Mutating a nanobody against a head-tail connector protein

The starting design is a 118-residue nanobody that lies along a largely helical face of its target, the head-tail connector protein from Pectinatus frisingensis. It uses CDR2, CDR3 and a good deal of framework.

Target: MSVTLDEAKLYLRVDSTVEDDLINNLIAASESYLKDAVTDYDVNISNDNFAAKAKIAQLTIITEMYENRNSTQDGAKDYGYVIRTLITQMQYWSSS

Starting design: EVQLQESGGGLVQAGGSLRLSCAASGSSLSDYIFGWYRQAPGKQREVVAVIFSNGKAYYVDSVKGRFTISRDNAKNTVYLQMNSLKPEDTAVYYCNVVSLSNPGYSEWGKGTLVTVSS

Structure prediction before any mutation:
């Protein structure tokens, strides 16, 4: 259920292969971040609504890392309110 | 311009440990994201771990809790500490660097073989 290179490139509006290595590193970093931030991610990812939120969240994190790449000294710190809201919704998924 | 040299691979028994090193020359680490990747025979190269310039590290699930990526900016070197090794970890391990300020720039090392015997 991870974001693919092609999906990330489409979302970032990148149409060449020149940045493929960077984007692959961001995909790996964002996936790790989400799995650490959301309890039971692997159990819940089979649910279509959870998976849709997880993909949007991962693409949003990748975009933040990509757009702030010159200032990403702290990596994926202090994401915006939208990302935090998506993570919260995923965190409470199985209890509702 | 950046030259990468991996070292530390070898043969180890299951449950053992190895520490891989990736020495970079030609530029400071402060501009770069480093990654460790691996490729097992007959499989595609896969991510193992990624470390950002500020030291923030990210891991694939299969190695979390067993592997630790770290960087020493003074030595321009990135490490992968591999503990509790399994036969499934057998692969050629590659160091990768990508520039944050020049996203089209990346380099790969030549790889170091890790073999984990049962």
């Amino acid at each position: 259920m991870s974001v693919t290179l092609d999906e990330a490139k489409l979302y970032l509006r990148v149409d060449s292969t020149v940045e493929d290595d960077l984007i692959n590193n961001l995909i790996a970093a964002s996936e790790s971040y989400l799995k650490d931030a959301v309890t039971d991610y692997d159990v819940n990812i089979s649910n279509d609504n959870f998976a849709a939120k997880a993909k949007i969240a991962q693409l949003t994190i990748i975009t933040e890392m990509y757009e702030n790449r010159n200032s990403t000294q702290d990596g994926a710190k202090d994401y915006g309110y939208v990302i935090r809201t998506l993570i919260t919704q995923m965190q409470y998924w199985s209890s509702s | 311009e950046v030259q990468l040299q991996e070292s530390g691979g070898g043969l180890v028994q299951a449950g053992g440990s190895l520490r891989l090193s990736c020495a970079a020359s030609g530029s400071s680490l402060s501009d770069y994201i480093f990654g460790w990747y691996r490729q097992a025979p007959g499989k595609q190269r896969e991510v193992v771990a990624v470390i950002f310039s500020n030291g923030k590290a990210y891991y694939v699930d299969s190695v979390k809790g067993r592997f630790t990526i770290s960087r020493d900016n003074a030595k321009n070197t990135v490490y992968l500490q591999m503990n509790s090794l399994k036969p499934e970890d057998t692969a050629v391990y590659y160091c990768n660097v990508v520039s944050l300020s020049n996203p089209g720039y990346s380099e790969w090392g030549k790889g170091t073989l890790v073999t984990v015997s049962s």

All structures and binding outcomes here come from computation, not measurement. Numbering is sequential along each chain, with no antibody scheme applied.

The binder's Tyr37 and Asn96 hydrogen-bond to target Asn25, and its Ser106 and Trp108 to target Asp21. In CDR2, Phe52 and Tyr58 cover target Leu26, Ala29, Ser32 and Tyr33, while framework Asp61 and Lys64 form salt bridges with target Lys35 and Asp36. Each design is compared with the template, the best so far.

S53G/S101G is predicted to strengthen binding and becomes the template. Neither position holds a steady contact, although Ser101 brushes target Asn70 before the change. Binder Val98 now reaches target Asn25 and Leu100 reaches target Leu22, while Phe52 loses target Leu26. The glycines may let the loops settle differently, but their contributions cannot be separated.

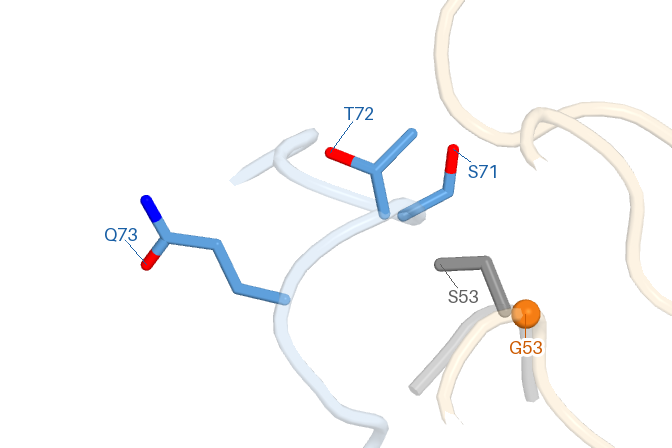
S53G near target Ser71, Thr72 and Gln73, with the old side chain in gray, the new in orange and the target in blue. These views use one predicted model apiece and draw its polar contacts as dashes; the text goes by what most predictions agree on, which may be fewer bonds.

With F34I, computed binding goes down, and the template stays. Neither side chain makes steady contact from this CDR1 position, yet binder Pro103 loses target Leu22. The phenylalanine may support the binder's own fold, making the effect indirect.

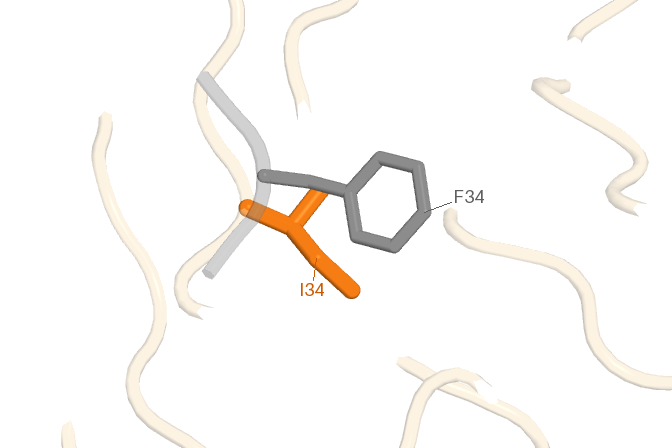
F34I, with no target residue close enough to draw.

S28I/I33V is expected to help and is carried forward. Position 28 stays clear of the target, and the shorter Val33 only grazes target Asn25, against which the isoleucine packs. Binder Phe52 regains target Leu26 as Leu100 lets go of target Leu22. These small exchanges do not clearly explain the gain.

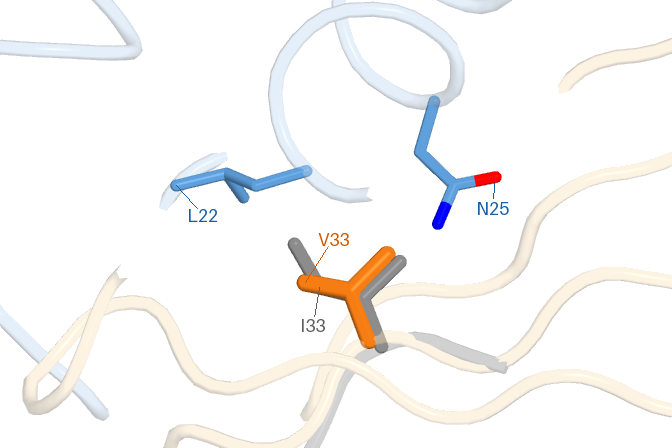
I33V beside target Leu22 and Asn25.

For V98A/G104P the predicted effect is negative, so both are dropped. Ala98 keeps target Asp21 and Leu22 but no longer reaches Asn25. Pro104 packs against target Val18 and Glu19, which the glycine hardly touches, but neighboring Pro103 loses target Glu19 and Leu22. New contacts from binder Val33 and Leu100 apparently do not compensate.

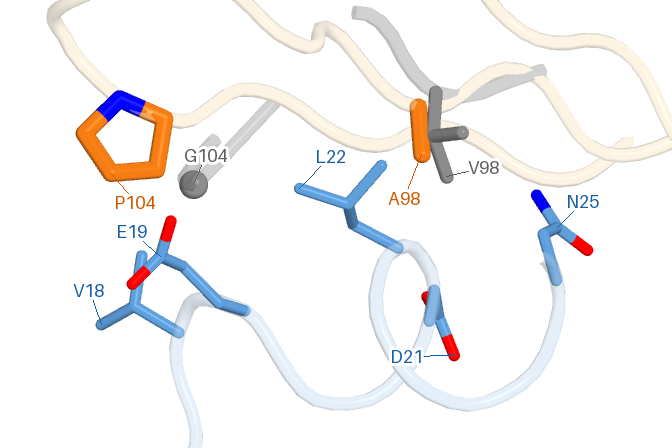
V98A/G104P with target Val18, Glu19, Asp21, Leu22 and Asn25.

F52V/Y58R is predicted to bind far worse and is discarded. In the template, Phe52 packs against target Leu26, Ala29, Met65 and Gly75, while Tyr58 covers target Ala29, Ser32, Tyr33 and Gly75 and hydrogen-bonds to the Ala76 backbone. The variant has no reliable bound model. A short valine and a charged arginine plausibly cover this largely nonpolar patch poorly.

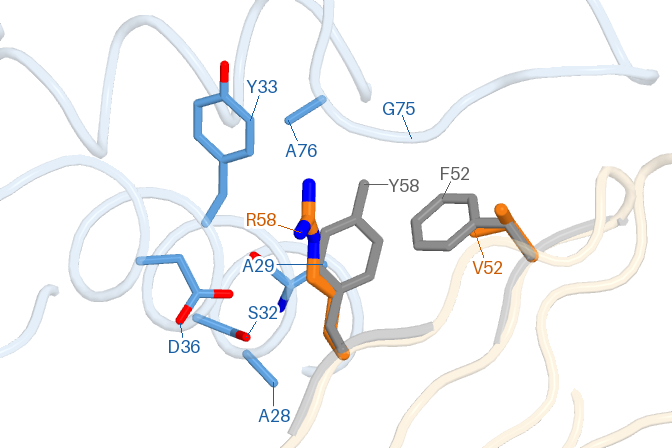
F52V/Y58R laid onto the earlier pose, near target Ala29, Ser32, Tyr33 and Asp36.

G35E/G104D sends computed binding sharply down, and the template stands. The two glycines lie just within reach of the target, Gly35 at Asn25 and Gly104 at Val18 and Glu19. The variant cannot be placed with confidence, but crowding is a likely problem, as is adding acids near target Glu19 and Asp21.

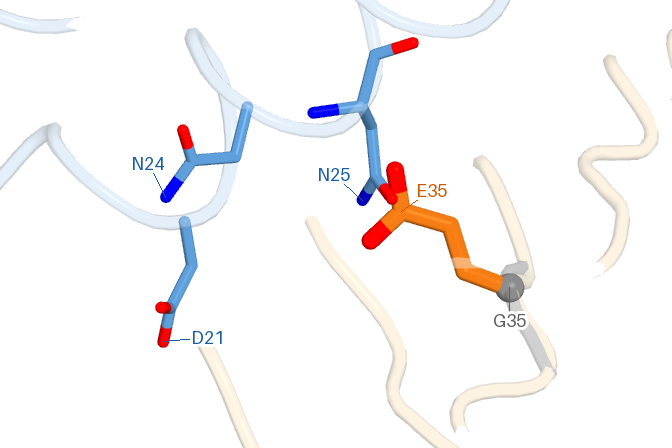
G35E laid onto the earlier pose, near target Asp21, Asn24 and Asn25.

N54S/S99Y is expected to hurt badly and is set aside. Both original residues make only glancing contact, Asn54 with target Gln73 and Ser99 with target Leu22. No convincing complex emerges, and the pair alone cannot tell us which mutation is responsible.

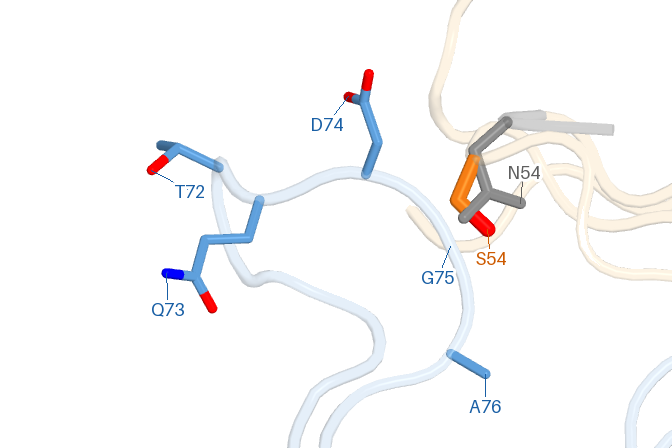
N54S beside the target stretch from Thr72 to Ala76.

Y59L leaves predicted binding about the same, and the template keeps its tyrosine. Position 59 hydrogen-bonds to target Ser32 through its own backbone, which leucine does equally, so the ring appears to matter little.

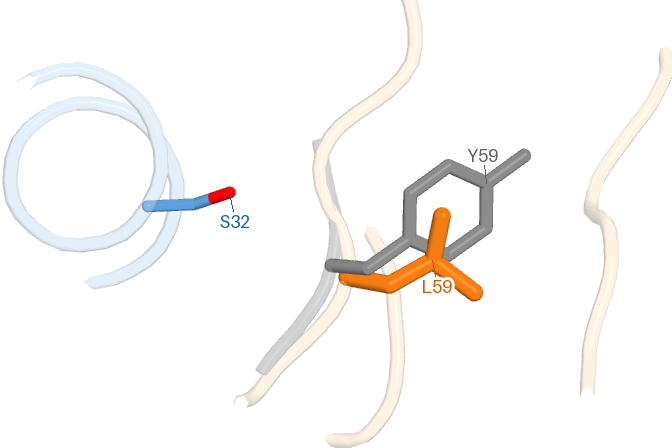
Y59L next to target Ser32.

G35K/S106K is predicted to weaken binding severely and is not kept. Ser106 packs against and hydrogen-bonds to target Asp21, and Gly35 sits by target Asn25. Lysine might seem a good partner for an aspartate, but the variant finds no dependable pose. With both glutamate and lysine at 35 appearing in large losses, size is a likelier problem than the sign of the charge, though neither is tested alone.

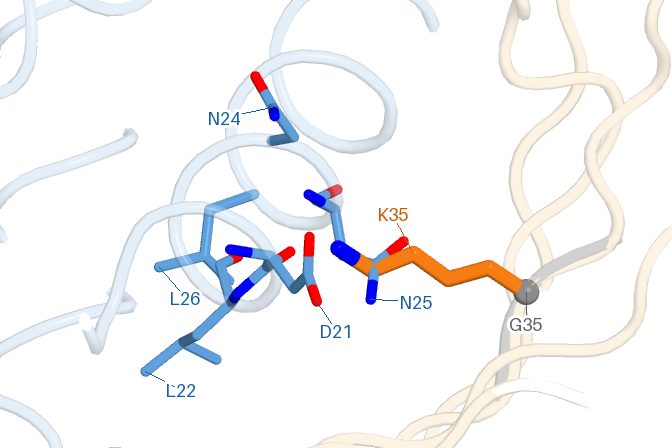
G35K laid onto the earlier pose, near target Asp21, Leu22 and Asn25.

The predicted effect of Y58F/V98L is strongly negative, and the template is unchanged. Phe58 lacks the hydroxyl that presumably makes the bond to the target's Ala76 backbone, and Leu98 adds bulk where valine already meets target Asp21, Leu22 and Asn25. Either could matter, since the variant's placement is too uncertain to read.

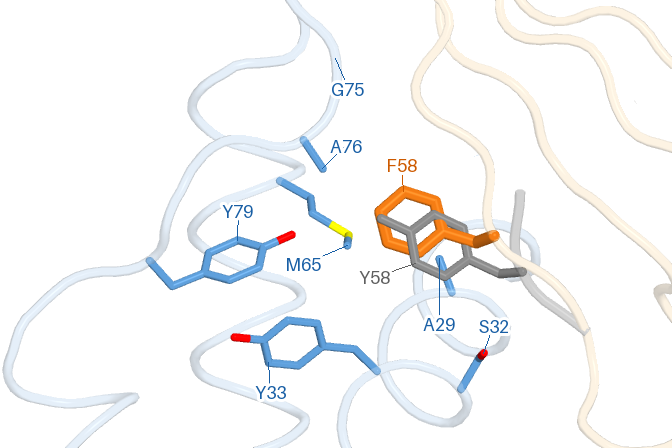
Y58F with target Ala29, Ser32, Tyr33, Gly75 and Ala76.

V33Y is predicted to bind much worse, so valine stays. Val33 lightly touches target Asn25, and with tyrosine there is no trustworthy pose. Isoleucine and valine both fit here, which suggests room for a compact aliphatic group but not a large ring.

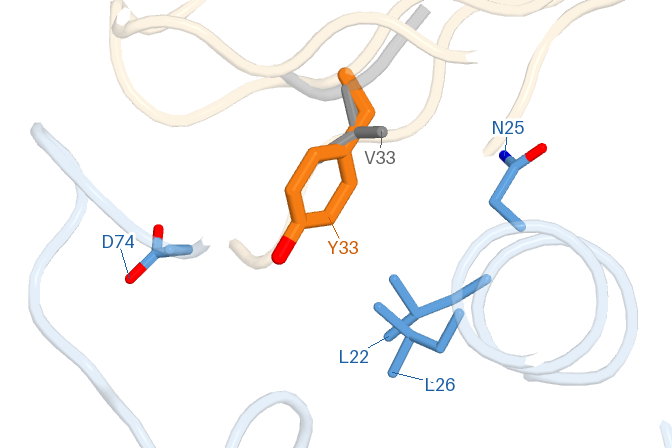
V33Y laid onto the earlier pose, near target Leu22, Asn25, Leu26 and Asp74.

With F52M, computed binding goes up, and this design becomes the template. Of the phenylalanine's partners, target Leu26, Ala29, Met65 and Gly75, methionine keeps only Leu26, which binder Leu100 now also reaches. A flexible hydrophobic chain may let both loops close around that leucine, so fit seems to matter more than breadth of contact.

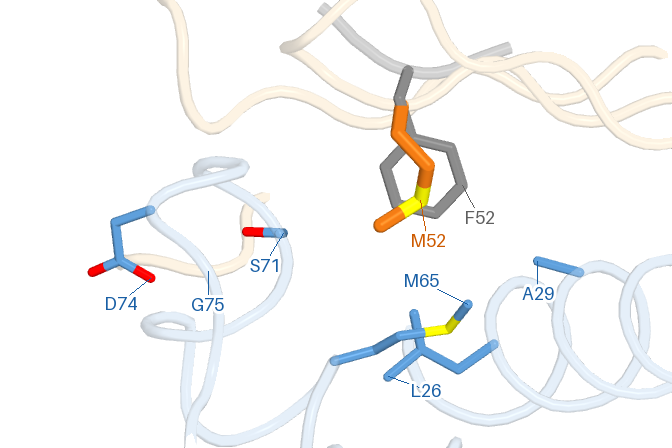
F52M with target Leu26, Ala29, Met65 and Gly75.

G55S/N102S makes no appreciable difference to computed binding and is not adopted. Neither loop position engages the target steadily, before or after, which fits the flat result.

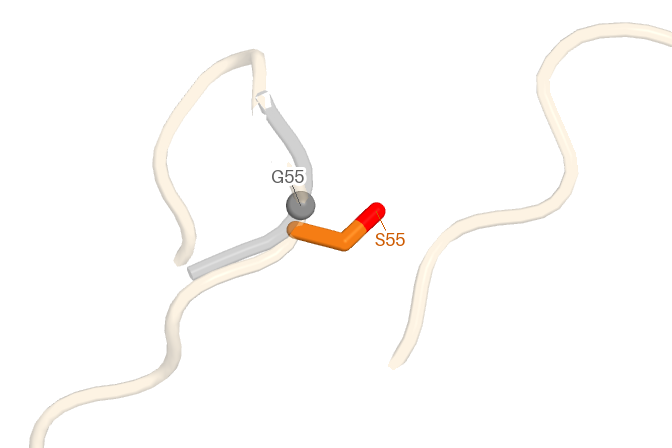
G55S, with no target residue near enough to show.

Y59I/L100M is expected to hurt, and the template is retained. Ile59 preserves the backbone bond to target Ser32, and Met100 still packs on target Leu26, but binder Val98 loses target Asn25. The tolerance for leucine at 59 casts some suspicion on Met100, although isoleucine branches closer to the backbone and could contribute.

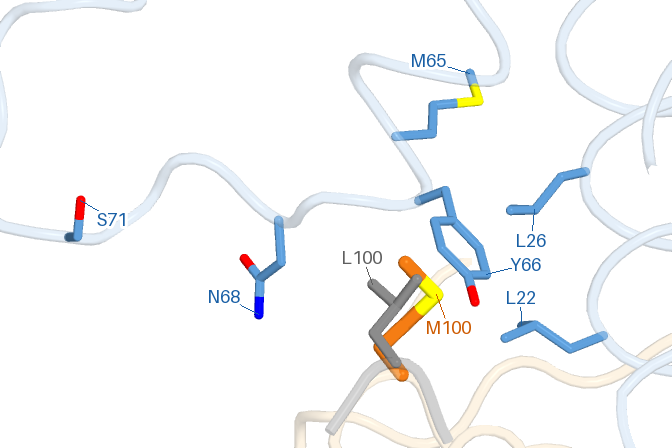
L100M with target Leu22, Leu26, Met65 and Tyr66.

G55S on its own leaves predicted binding essentially level, and glycine stays. Neither residue has a steady partner on the target, and the CDR2 loop seems to accept a small side chain here.

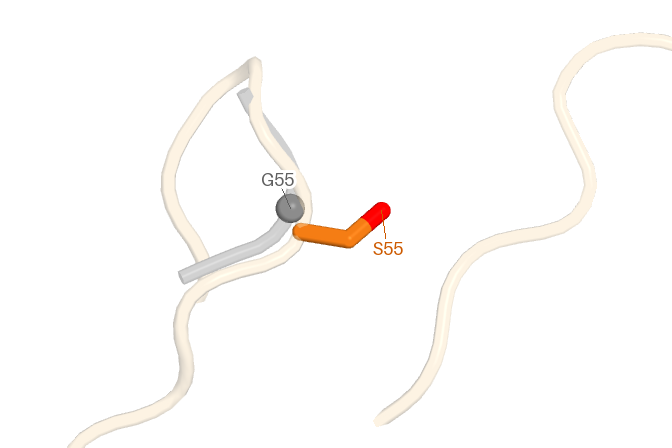
G55S alone, with no target residue within drawing range.

V50E is predicted to weaken binding drastically and is rejected. Val50 packs against target Asn25, and the glutamate variant has no credible bound arrangement. The likely cost is burying a longer, charged side chain against the helix without a countercharge.

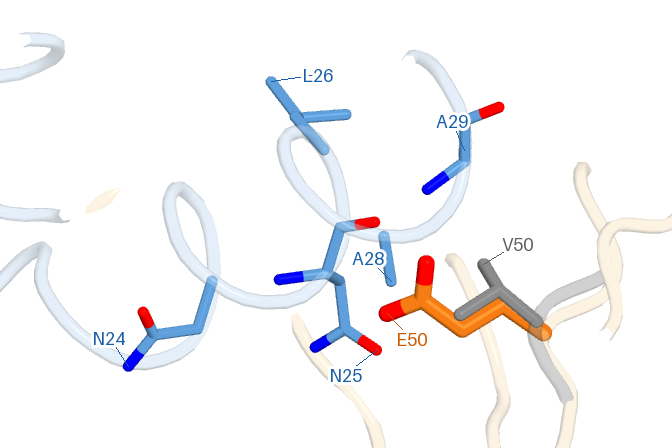
V50E laid onto the earlier pose, near target Asn25, Ala28 and Ala29.

Computed binding falls steeply with F34Y/G104N, which is not carried forward. Tyr34 skims target Asn25 just as the phenylalanine does in this template, Asn104 packs on target Val18, and the backbone of binder Leu100 gains a hydrogen bond to target Arg69. These contacts do not account for the loss, which may reflect strain within the binder.

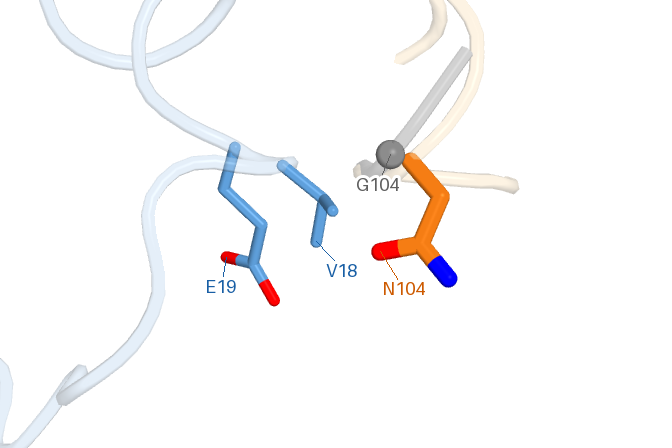
G104N beside target Val18 and Glu19.

S99G is expected to hurt greatly, so serine remains. Ser99 has only marginal contact with target Leu22, yet without it no well-defined complex is found. Since tyrosine here also accompanies a large loss, I suspect serine helps shape CDR3 between the packing residues Val98 and Leu100.

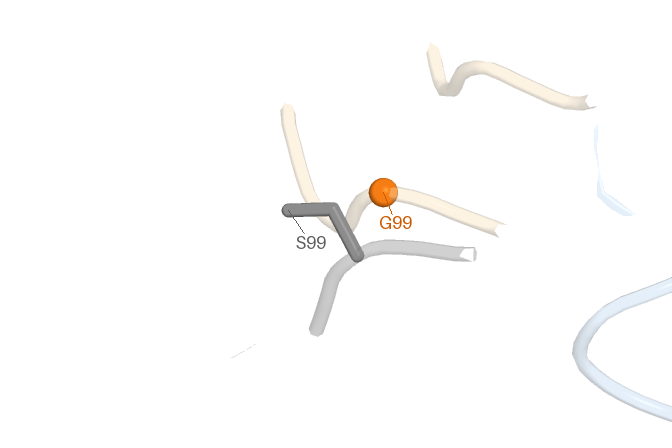
S99G, with no target residue close enough to appear.

N54S by itself is predicted to bind about as well as the template, which is kept. Packing simply shifts from target Gln73 to Thr72. This points to S99Y as the cause of the earlier N54S/S99Y loss, though the template has changed in between.

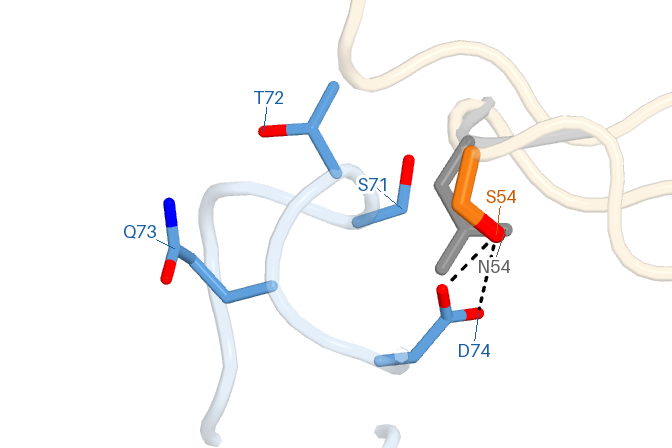
N54S with target Ser71, Thr72, Gln73 and Asp74.

The best design overall carries S28I/I33V/F52M/S53G/S101G. It is predicted to bind far better than the start, with moderate confidence in the modelled interface.

Final design: EVQLQESGGGLVQAGGSLRLSCAASGSILSDYVFGWYRQAPGKQREVVAVIMGNGKAYYVDSVKGRFTISRDNAKNTVYLQMNSLKPEDTAVYYCNVVSLGNPGYSEWGKGTLVTVSS

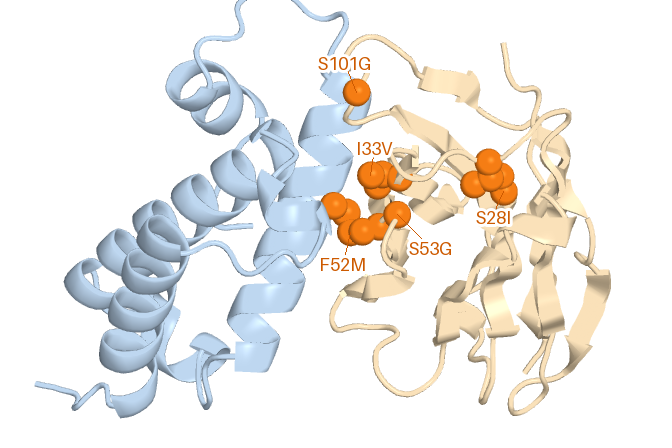
The final complex, with the target in pale blue, the binder in pale orange and the side chains that differ from the start as orange spheres.

The predictions favor a close fit along the target helix from Asp21 to Asp36. Target Asn25 is central, hydrogen-bonded by binder Tyr37 and Asn96 and surrounded by compact aliphatic side chains at 33, 50 and 98. Target Leu26 takes hydrophobic packing from Met52 and Leu100, with methionine preferred to phenylalanine at 52. Binder Tyr58 covers target Ala29, Ser32 and Tyr33, while position 59 contributes through its backbone. At one end, binder Ser106 and Trp108 hydrogen-bond to target Asp21 and Pro103 rests on target Glu19 and Leu22. At the other, binder Asp61 and Lys64 pair with target Lys35 and Asp36. Several of these residues are never mutated, so their roles rest on the model alone.

The predictions disfavor a large ring at binder position 33, an acid at 50, and replacing Phe34 or Ser99, little as those two touch the target. Gly35 and Gly104 are best left small, and Tyr58, Val98 and Ser106 left alone, although that evidence comes only from paired mutations. Positions 54, 55, 59 and 102 tolerate modest changes, with no predicted gain.